Nanobody edits at the strand surface of a DUF2188 protein

The binder covers a patch of beta strands and adjoining loops on the target, a DUF2188 domain-containing protein from Mycoplasmatota. This surface combines positively charged side chains, hydrophobic ones and a stretch of backbone available for hydrogen bonding. All structures and binding effects described here are computed predictions, and none was measured in a laboratory.

Target sequence: MAEKEKVLEVKDKEAKELAAVWHVSQHPDGWKVIRQGGVKAIKTFDTQKEAIEYAKQLAKNNEGRYLIHSQKGKIRAGQSFKDK

Starting nanobody (VHH): EVQLVESGGGVVQPGGSLRLSCAASGFTIHTYNMYWYRQAAGIERELIASIFSDGSIDYVDSVKGRFTISRDNSENTMYLQMNSLRAEDTGLYYCAKNLKPADGGIFYLGPEYLVWGQGTLVTVSS

Folding the sequences together gives this model.
Amino acid sequence: MAEKEKVLEVKDKEAKELAAVWHVSQHPDGWKVIRQGGVKAIKTFDTQKEAIEYAKQLAKNNEGRYLIHSQKGKIRAGQSFKDK
Amino acid sequence: EVQLVESGGGVVQPGGSLRLSCAASGFTIHTYNMYWYRQAAGIERELIASIFSDGSIDYVDSVKGRFTISRDNSENTMYLQMNSLRAEDTGLYYCAKNLKPADGGIFYLGPEYLVWGQGTLVTVSS
Repeated sequence: MAEKEKVLEVKDKEAKELAAVWHVSQHPDGWKVIRQGGVKAIKTFDTQKEAIEYAKQLAKNNEGRYLIHSQKGKIRAGQSFKDK
Repeated sequence: EVQLVESGGGVVQPGGSLRLSCAASGFTIHTYNMYWYRQAAGIERELIASIFSDGSIDYVDSVKGRFTISRDNSENTMYLQMNSLRAEDTGLYYCAKNLKPADGGIFYLGPEYLVWGQGTLVTVSS
């Protein structure tokens, strides 16, 4: 599955053009993570904590950031992993 | 003494442009995440643009393509270039920073976690 997802990156080349920024927001079925500029959630989770940890690892691995949204869509917190 | 001083506000016609400045003193702006907020009458302040310590930039959709955030580290000043102004852009514009430098930790954007300037008024009159 993970290797197939890497091969499918050719099909999803648009992800390489997007900023390394992920958004954590509420979803009817829990919590979602979506990449900035993307149109659909990368993944959904039962809890905010799970979504944050997933977004955190993506941001960390790509030297980017993640942003956490309130129920009203306001950005309330985040973390950046670029060099200081 | 930490200070943020906004300037450059004024009255402008729809479609016009303004450049806002946020002069910072008492800290080095490029070590912090810096923000522009605006406040229309009767509503809470809203984040519109961010420039992070690493130089990366975010905009909310309502200003994307029309507003440009930037900074000049040698002048310790952040800017907001506002083009194609509309009536709904009228409001009090604030610059803000987090309490502590961007250190790889979690940053918070609740108003109580930010240091604010006094604001500069932008009026777009039709």

Residues are numbered sequentially along each chain, without an antibody numbering scheme. At the start, the binder's CDR3 loop lies along a target strand, with Phe107 and Leu109 making backbone hydrogen bonds to target Gly78 and Arg76, while CDR2 gathers around target Arg65. Each step edits the working design, meaning the best one so far, and only improvements are carried forward.

Step 1. D58W+G104E+Y108Q changes both loops. Binder Asp58 forms a salt bridge with target Arg65 and a hydrogen bond with target Gln36, the Gly104 backbone bonds to target Gln79, and Tyr108 rests on target Ala77. Modeling suggests that, with these edits, the binder loses much of its affinity. No reliable complex emerges, and the loss cannot be assigned to any one edit.

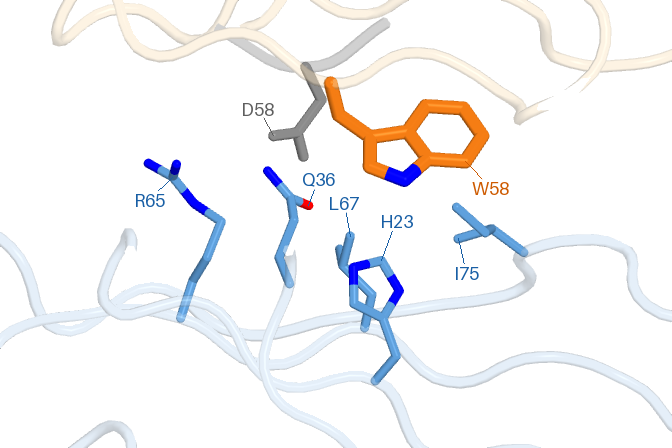
D58W, with the old side chain in gray, the new one in orange, and target residues including Gln36 and Arg65 in blue. These views use one predicted model apiece and draw its polar contacts as dashes; a bond that most other predictions lack is treated as absent in the text.

Step 2. D58W+G105Y+G110T again replaces binder Asp58, along with Gly105, which grazes target Gly78 and Gln79, and Gly110, which grazes target Arg76. Following these edits, the target is expected to be bound far worse than by the working design. The binder has no dependable placement. Bulky Trp58 is a suspect, being shared with step 1, but it is not tested alone.

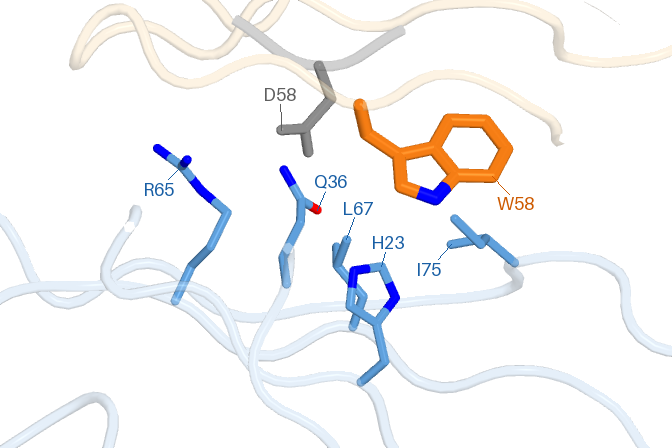
D58W among target His23, Gln36, Arg65, Leu67 and Ile75.

Step 3. F107Y adds a hydroxyl to binder Phe107, which lies against target Leu67, Gly78 and Gln79. What this edit produces, in the prediction, is far weaker binding. With no trustworthy complex to inspect, the contacts cannot explain why so small an addition costs so much here.

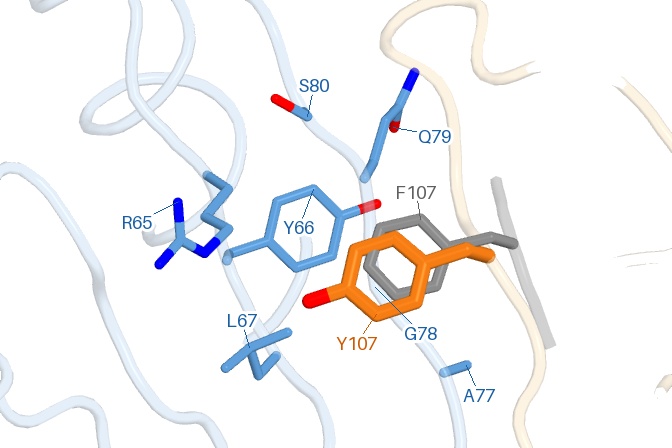
F107Y, laid onto the earlier design's pose, near target Leu67, Gly78, Gln79 and Ser80.

Step 4. G105T+F107Y+Y108D alters binder Gly105, Phe107 and Tyr108, which together line target Ala77 to Gln79, with Phe107 also reaching target Leu67. Modeling suggests that the binder suffers a large loss of affinity. Its position on the target is uncertain. F107Y alone already causes a large predicted loss in this background, so we learn little about the other edits.

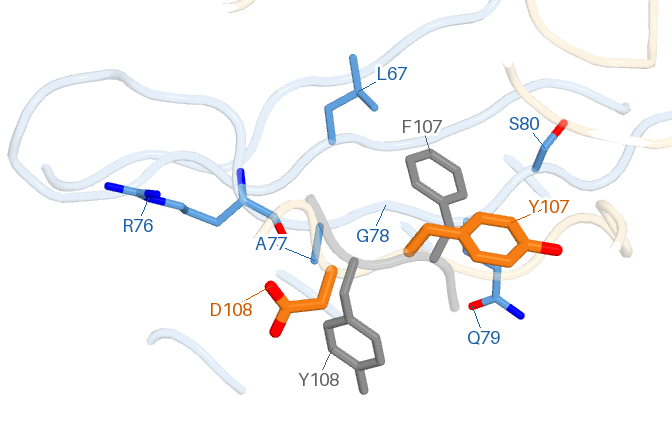
F107Y and Y108D, laid onto the earlier design's pose, beside target Leu67 and Arg76 to Ser80.

Step 5. I57Y+G104S+I106T replaces binder Ile57, in faint contact with target Arg65, and binder Gly104 and Ile106, which meet target Gln79 through a backbone hydrogen bond and packing, respectively. After these edits, the target is predicted to be bound much less well. No convincing pose results. Losing glycine's flexibility or isoleucine's hydrophobic surface could matter, but the effects cannot be separated.

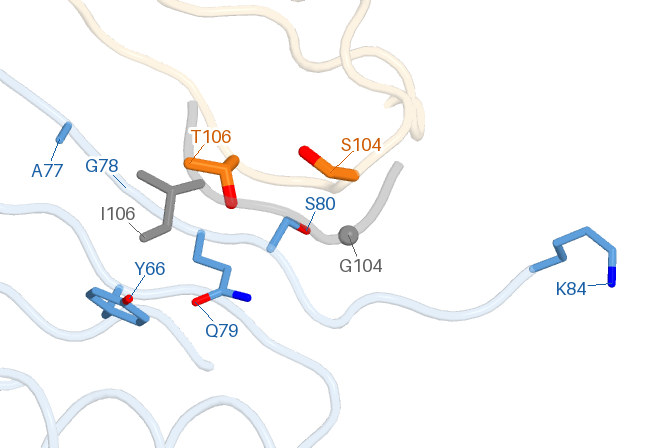
I106T and G104S with target Tyr66, Gly78, Gln79 and Lys84.

Step 6. D54Y+A102Q+I106H changes binder Asp54, which lies against target Lys82, Ala102, which has no stable partner, and Ile106, which leans on target Gln79. What the combination produces is far weaker computed binding. The model cannot place the binder with confidence, leaving the responsible edit unknown.

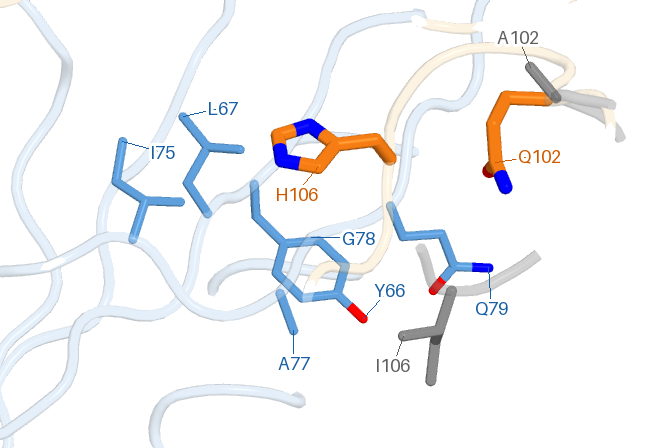
I106H and A102Q, laid onto the earlier design's pose, with target Tyr66, Ala77, Gly78 and Gln79.

Step 7. D54T exchanges the binder's aspartate beside target Lys82 for a neutral, branched side chain. Modeling suggests that, upon this edit, affinity falls steeply. There are no reliable new contacts to read, but a negative charge plausibly suits a site flanked by target Lys82 and Arg65. The starting sequence remains the working design.

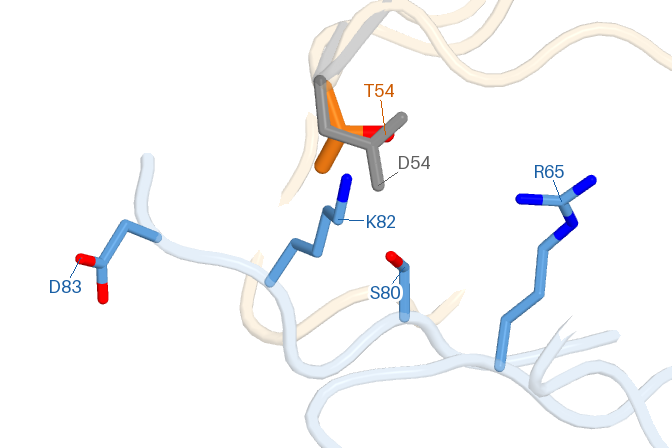
D54T, laid onto the earlier design's pose, near target Arg65, Ser80, Lys82 and Asp83.

Step 8. F52Y adds a hydroxyl to binder Phe52, whose ring rests against target Arg65. Following this edit, the target is expected to be bound better than by the working design. Tyr52 rests against the same arginine, so the contacts do not explain the gain, although a more polar ring may suit this charged neighborhood. F52Y is carried forward.

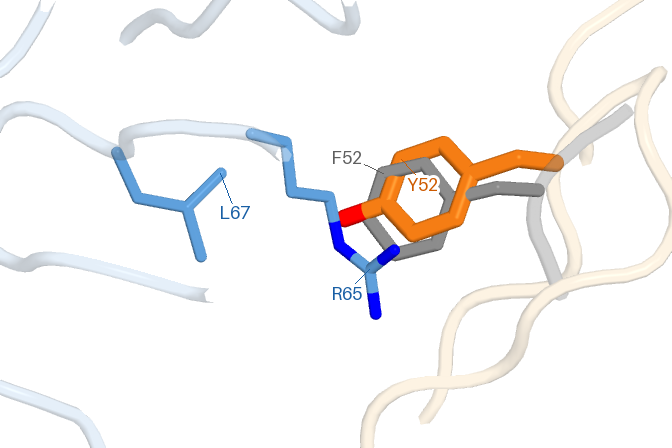
F52Y beside target Arg65 and Leu67.

Step 9. I106F puts an aromatic ring in place of binder Ile106, which sits against target Gln79. What this produces is weaker predicted binding. Phe106 still meets the glutamine, so the difference may be one of shape, with the branched side chain fitting better than a broad, flat ring. Ile106 stays.

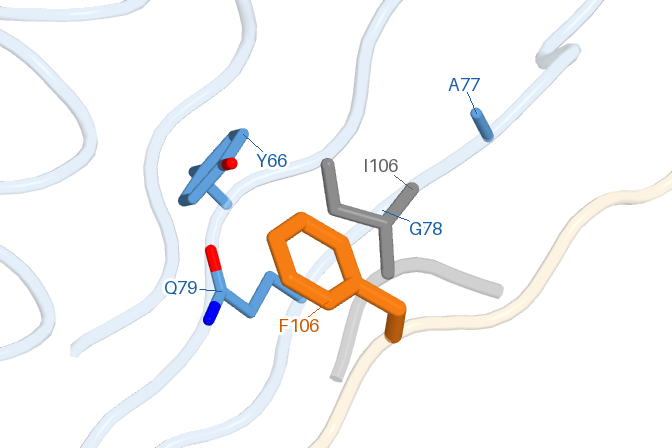
I106F with target Tyr66, Ala77, Gly78 and Gln79.

Step 10. S56G removes the side chain of binder Ser56, a hydrogen bond partner of target Arg65. Modeling suggests that the binder retains about the same affinity. Gly56 only brushes the arginine, which implies that the serine's bond contributes little. The edit is not kept.

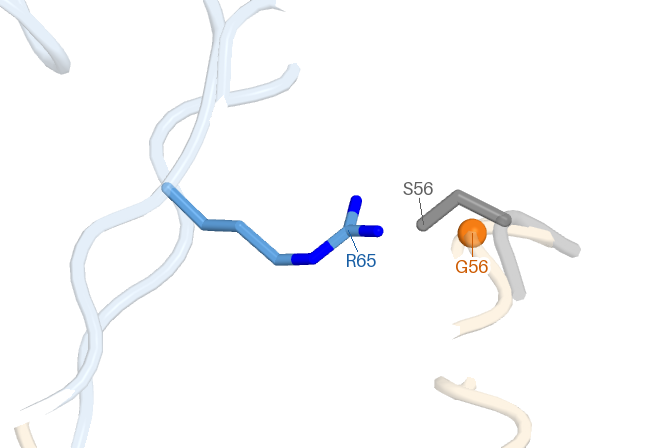
S56G next to target Arg65.

Step 11. D54T is now made with Tyr52 present, where binder Asp54 hydrogen bonds to target Ser80 and lies against target Lys82 and Lys84. Following the edit, the target is predicted to be bound worse than by the working design. Thr54 keeps only the Lys82 contact, while binder Phe107 gains one with target Ala77. As in step 7, the carboxylate seems better suited to these basic surroundings, and Asp54 stays.

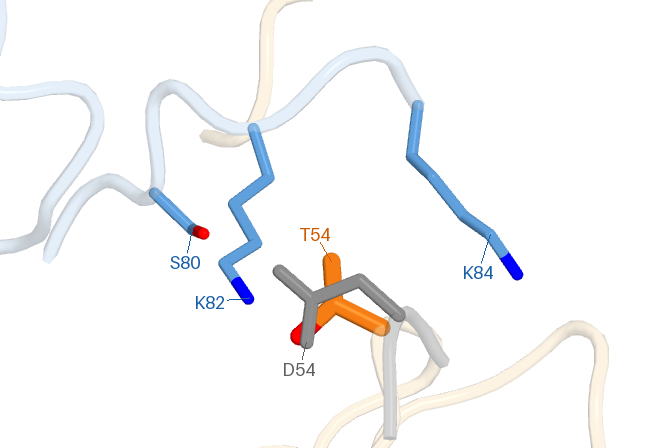
D54T near target Ser80, Lys82 and Lys84.

Step 12. Y108M replaces binder Tyr108, which covers target Ala77, with a flexible nonpolar side chain. What results is essentially unaltered binding in the model. Met108 covers the same alanine, and binder Glu44, in the framework, comes against target Lys74. An aromatic ring appears unnecessary here, but without a gain the working design keeps Tyr108.

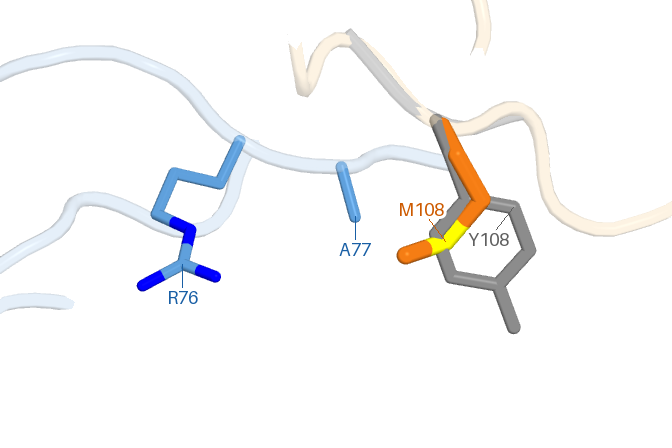
Y108M beside target Arg76 and Ala77.

Step 13. F107Y is made in the Tyr52 background, where binder Phe107 still contacts target Leu67, Gly78 and Gln79. Modeling suggests that, upon this edit, the binder gains affinity. Tyr107 preserves the backbone bond to target Gly78 and the packing against Gly78 and Gln79, leaves Leu67, and adds a hydrogen bond to target Ser80. That bond may supply the gain, but it cannot be the whole story, since this variant differs from that of step 3 only at binder position 52. An edit's value can depend on another loop. F107Y is carried forward.

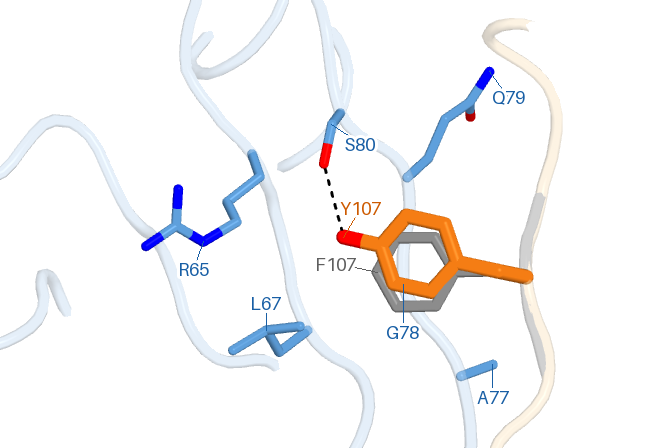
F107Y among target Arg65, Leu67, Gly78, Gln79 and Ser80.

Step 14. S56W+A102D+G110E replaces binder Ser56, bonded to target Arg65, Ala102, without a steady contact, and Gly110, just touching target Arg76. Following these edits, the target is expected to be bound better than by the working design. Trp56 spreads across target Val21, Arg65 and Leu67, Asp102 grazes target Ser80, and Glu110 lies against target Arg76. The salt bridge to target Arg65 passes from binder Asp58 to Asp54. Added hydrophobic burial and more negative charge on a basic surface could both help, though this step cannot apportion the credit. All three edits join the working design.

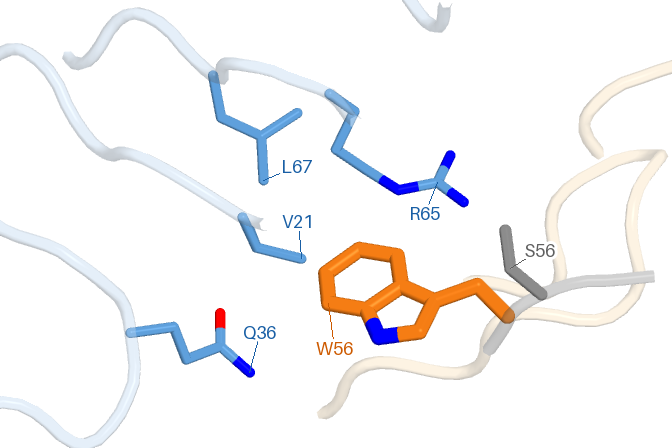
S56W with target Val21, Gln36, Arg65 and Leu67.

Step 15. D102W puts a large aromatic side chain in place of binder Asp102, which lightly touches target Ser80. What this produces is far weaker predicted binding. Trp102 presses against that serine, and binder Tyr107 loses its hydrogen bond to it. Binder Asp54 and Leu109 also lose their packing on target Lys82 and Ala77, respectively, although binder Leu47 gains contact with target Ile75. The tryptophan probably crowds its neighbors as well as removing a useful charge, and it is dropped.

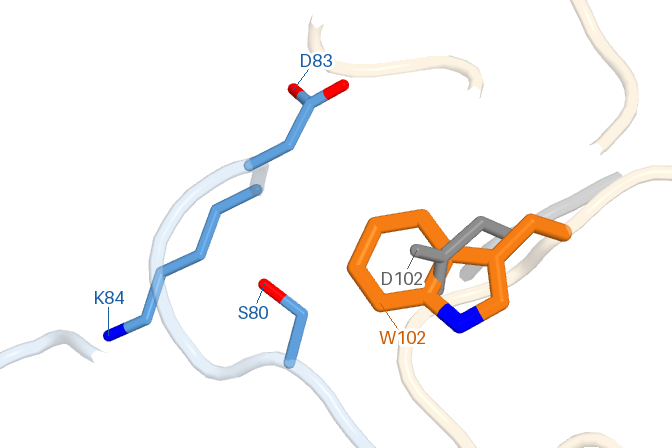
D102W near target Ser80, Asp83 and Lys84.

Step 16. Y52F takes the hydroxyl off binder Tyr52, which now only skims target Arg65 and Leu67. Modeling suggests that the binder loses affinity. Phe52 skims the same residues, so the contacts again offer no explanation. The result agrees with step 8, and the hydroxyl may act indirectly, perhaps by steadying the binder's loops. Tyr52 stays.

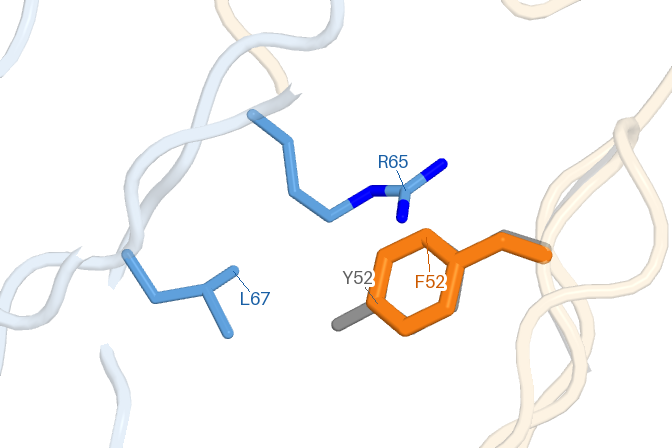
Y52F beside target Arg65 and Leu67.

Step 17. W56P replaces the binder tryptophan that covers target Val21, Arg65 and Leu67. Following this edit, the target is predicted to be bound worse than by the working design. Pro56 keeps only a marginal contact with target Arg65, whose salt bridge returns from binder Asp54 to Asp58. Lost packing is the likely cause, though proline may also strain the loop. Trp56 is retained.

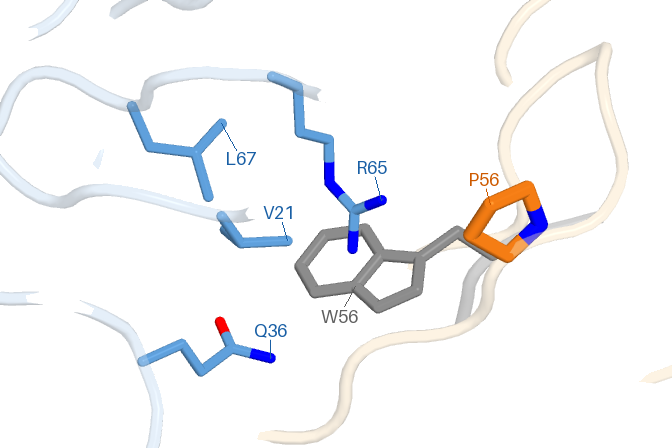
W56P with target Val21, Gln36, Arg65 and Leu67.

Step 18. D102N swaps binder Asp102, at the edge of target Ser80, for a neutral residue of nearly the same shape. What the swap produces is weaker computed binding. Asn102 makes the same faint contact, which points to charge as the difference, perhaps through longer-range attraction to target Lys84. Asp102 stays.

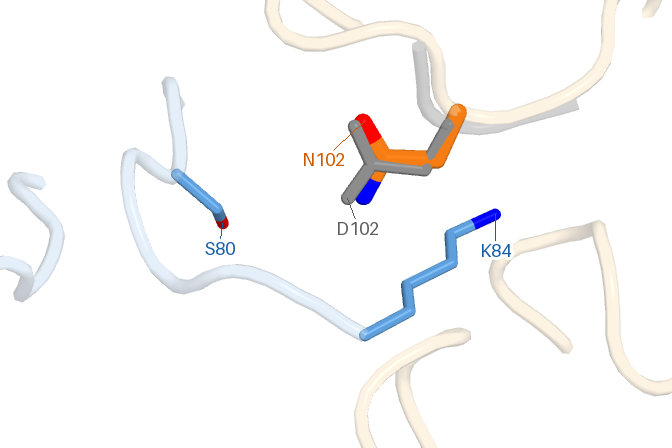
D102N near target Ser80 and Lys84.

The best design overall is that of step 14. It carries F52Y+S56W+A102D+F107Y+G110E, has a confidently modeled interface, and is predicted to bind far better than the start.

Final sequence: EVQLVESGGGVVQPGGSLRLSCAASGFTIHTYNMYWYRQAAGIERELIASIYSDGWIDYVDSVKGRFTISRDNSENTMYLQMNSLRAEDTGLYYCAKNLKPDDGGIYYLEPEYLVWGQGTLVTVSS

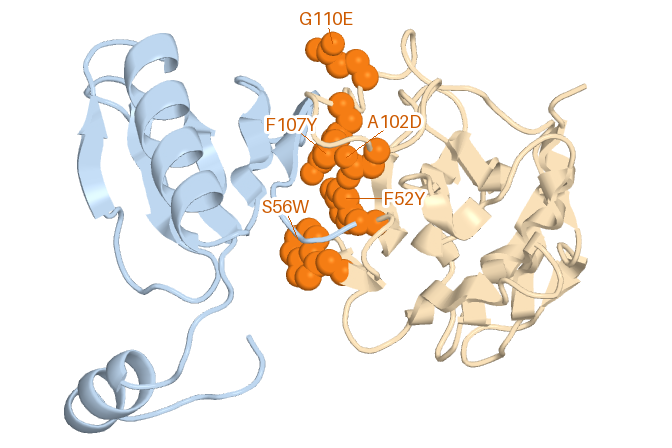
The whole final complex, with the target in pale blue, the binder in pale orange, and side chains that differ from the start as orange spheres.

Against this target, the predictions favor a CDR3 that follows the strand from target Arg76 to Ser80, held by backbone hydrogen bonds from binder positions 104, 107 and 109. Binder Leu109 supplies packing on target Ile75 to Ala77. Isoleucine is preferred to phenylalanine at binder position 106, while 108 accepts tyrosine or methionine. At 107, a tyrosine that reaches target Ser80 is favored provided binder position 52 is also tyrosine, and pairing it with Phe52 is best avoided.

In CDR2, the predictions favor tyrosine at 52 and a broad aromatic side chain at 56 to cover target Val21, Arg65 and Leu67. They also favor acidic residues facing this basic surface, most clearly binder Asp54 and Asp102. Binder Glu110 against target Arg76 and the salt bridge from binder Glu44 to target Lys74 fit that pattern, though neither is tested alone. The changes to avoid are loss of charge at binder position 54 or 102, bulk at 102, proline at 56 and, less certainly, tryptophan at 58.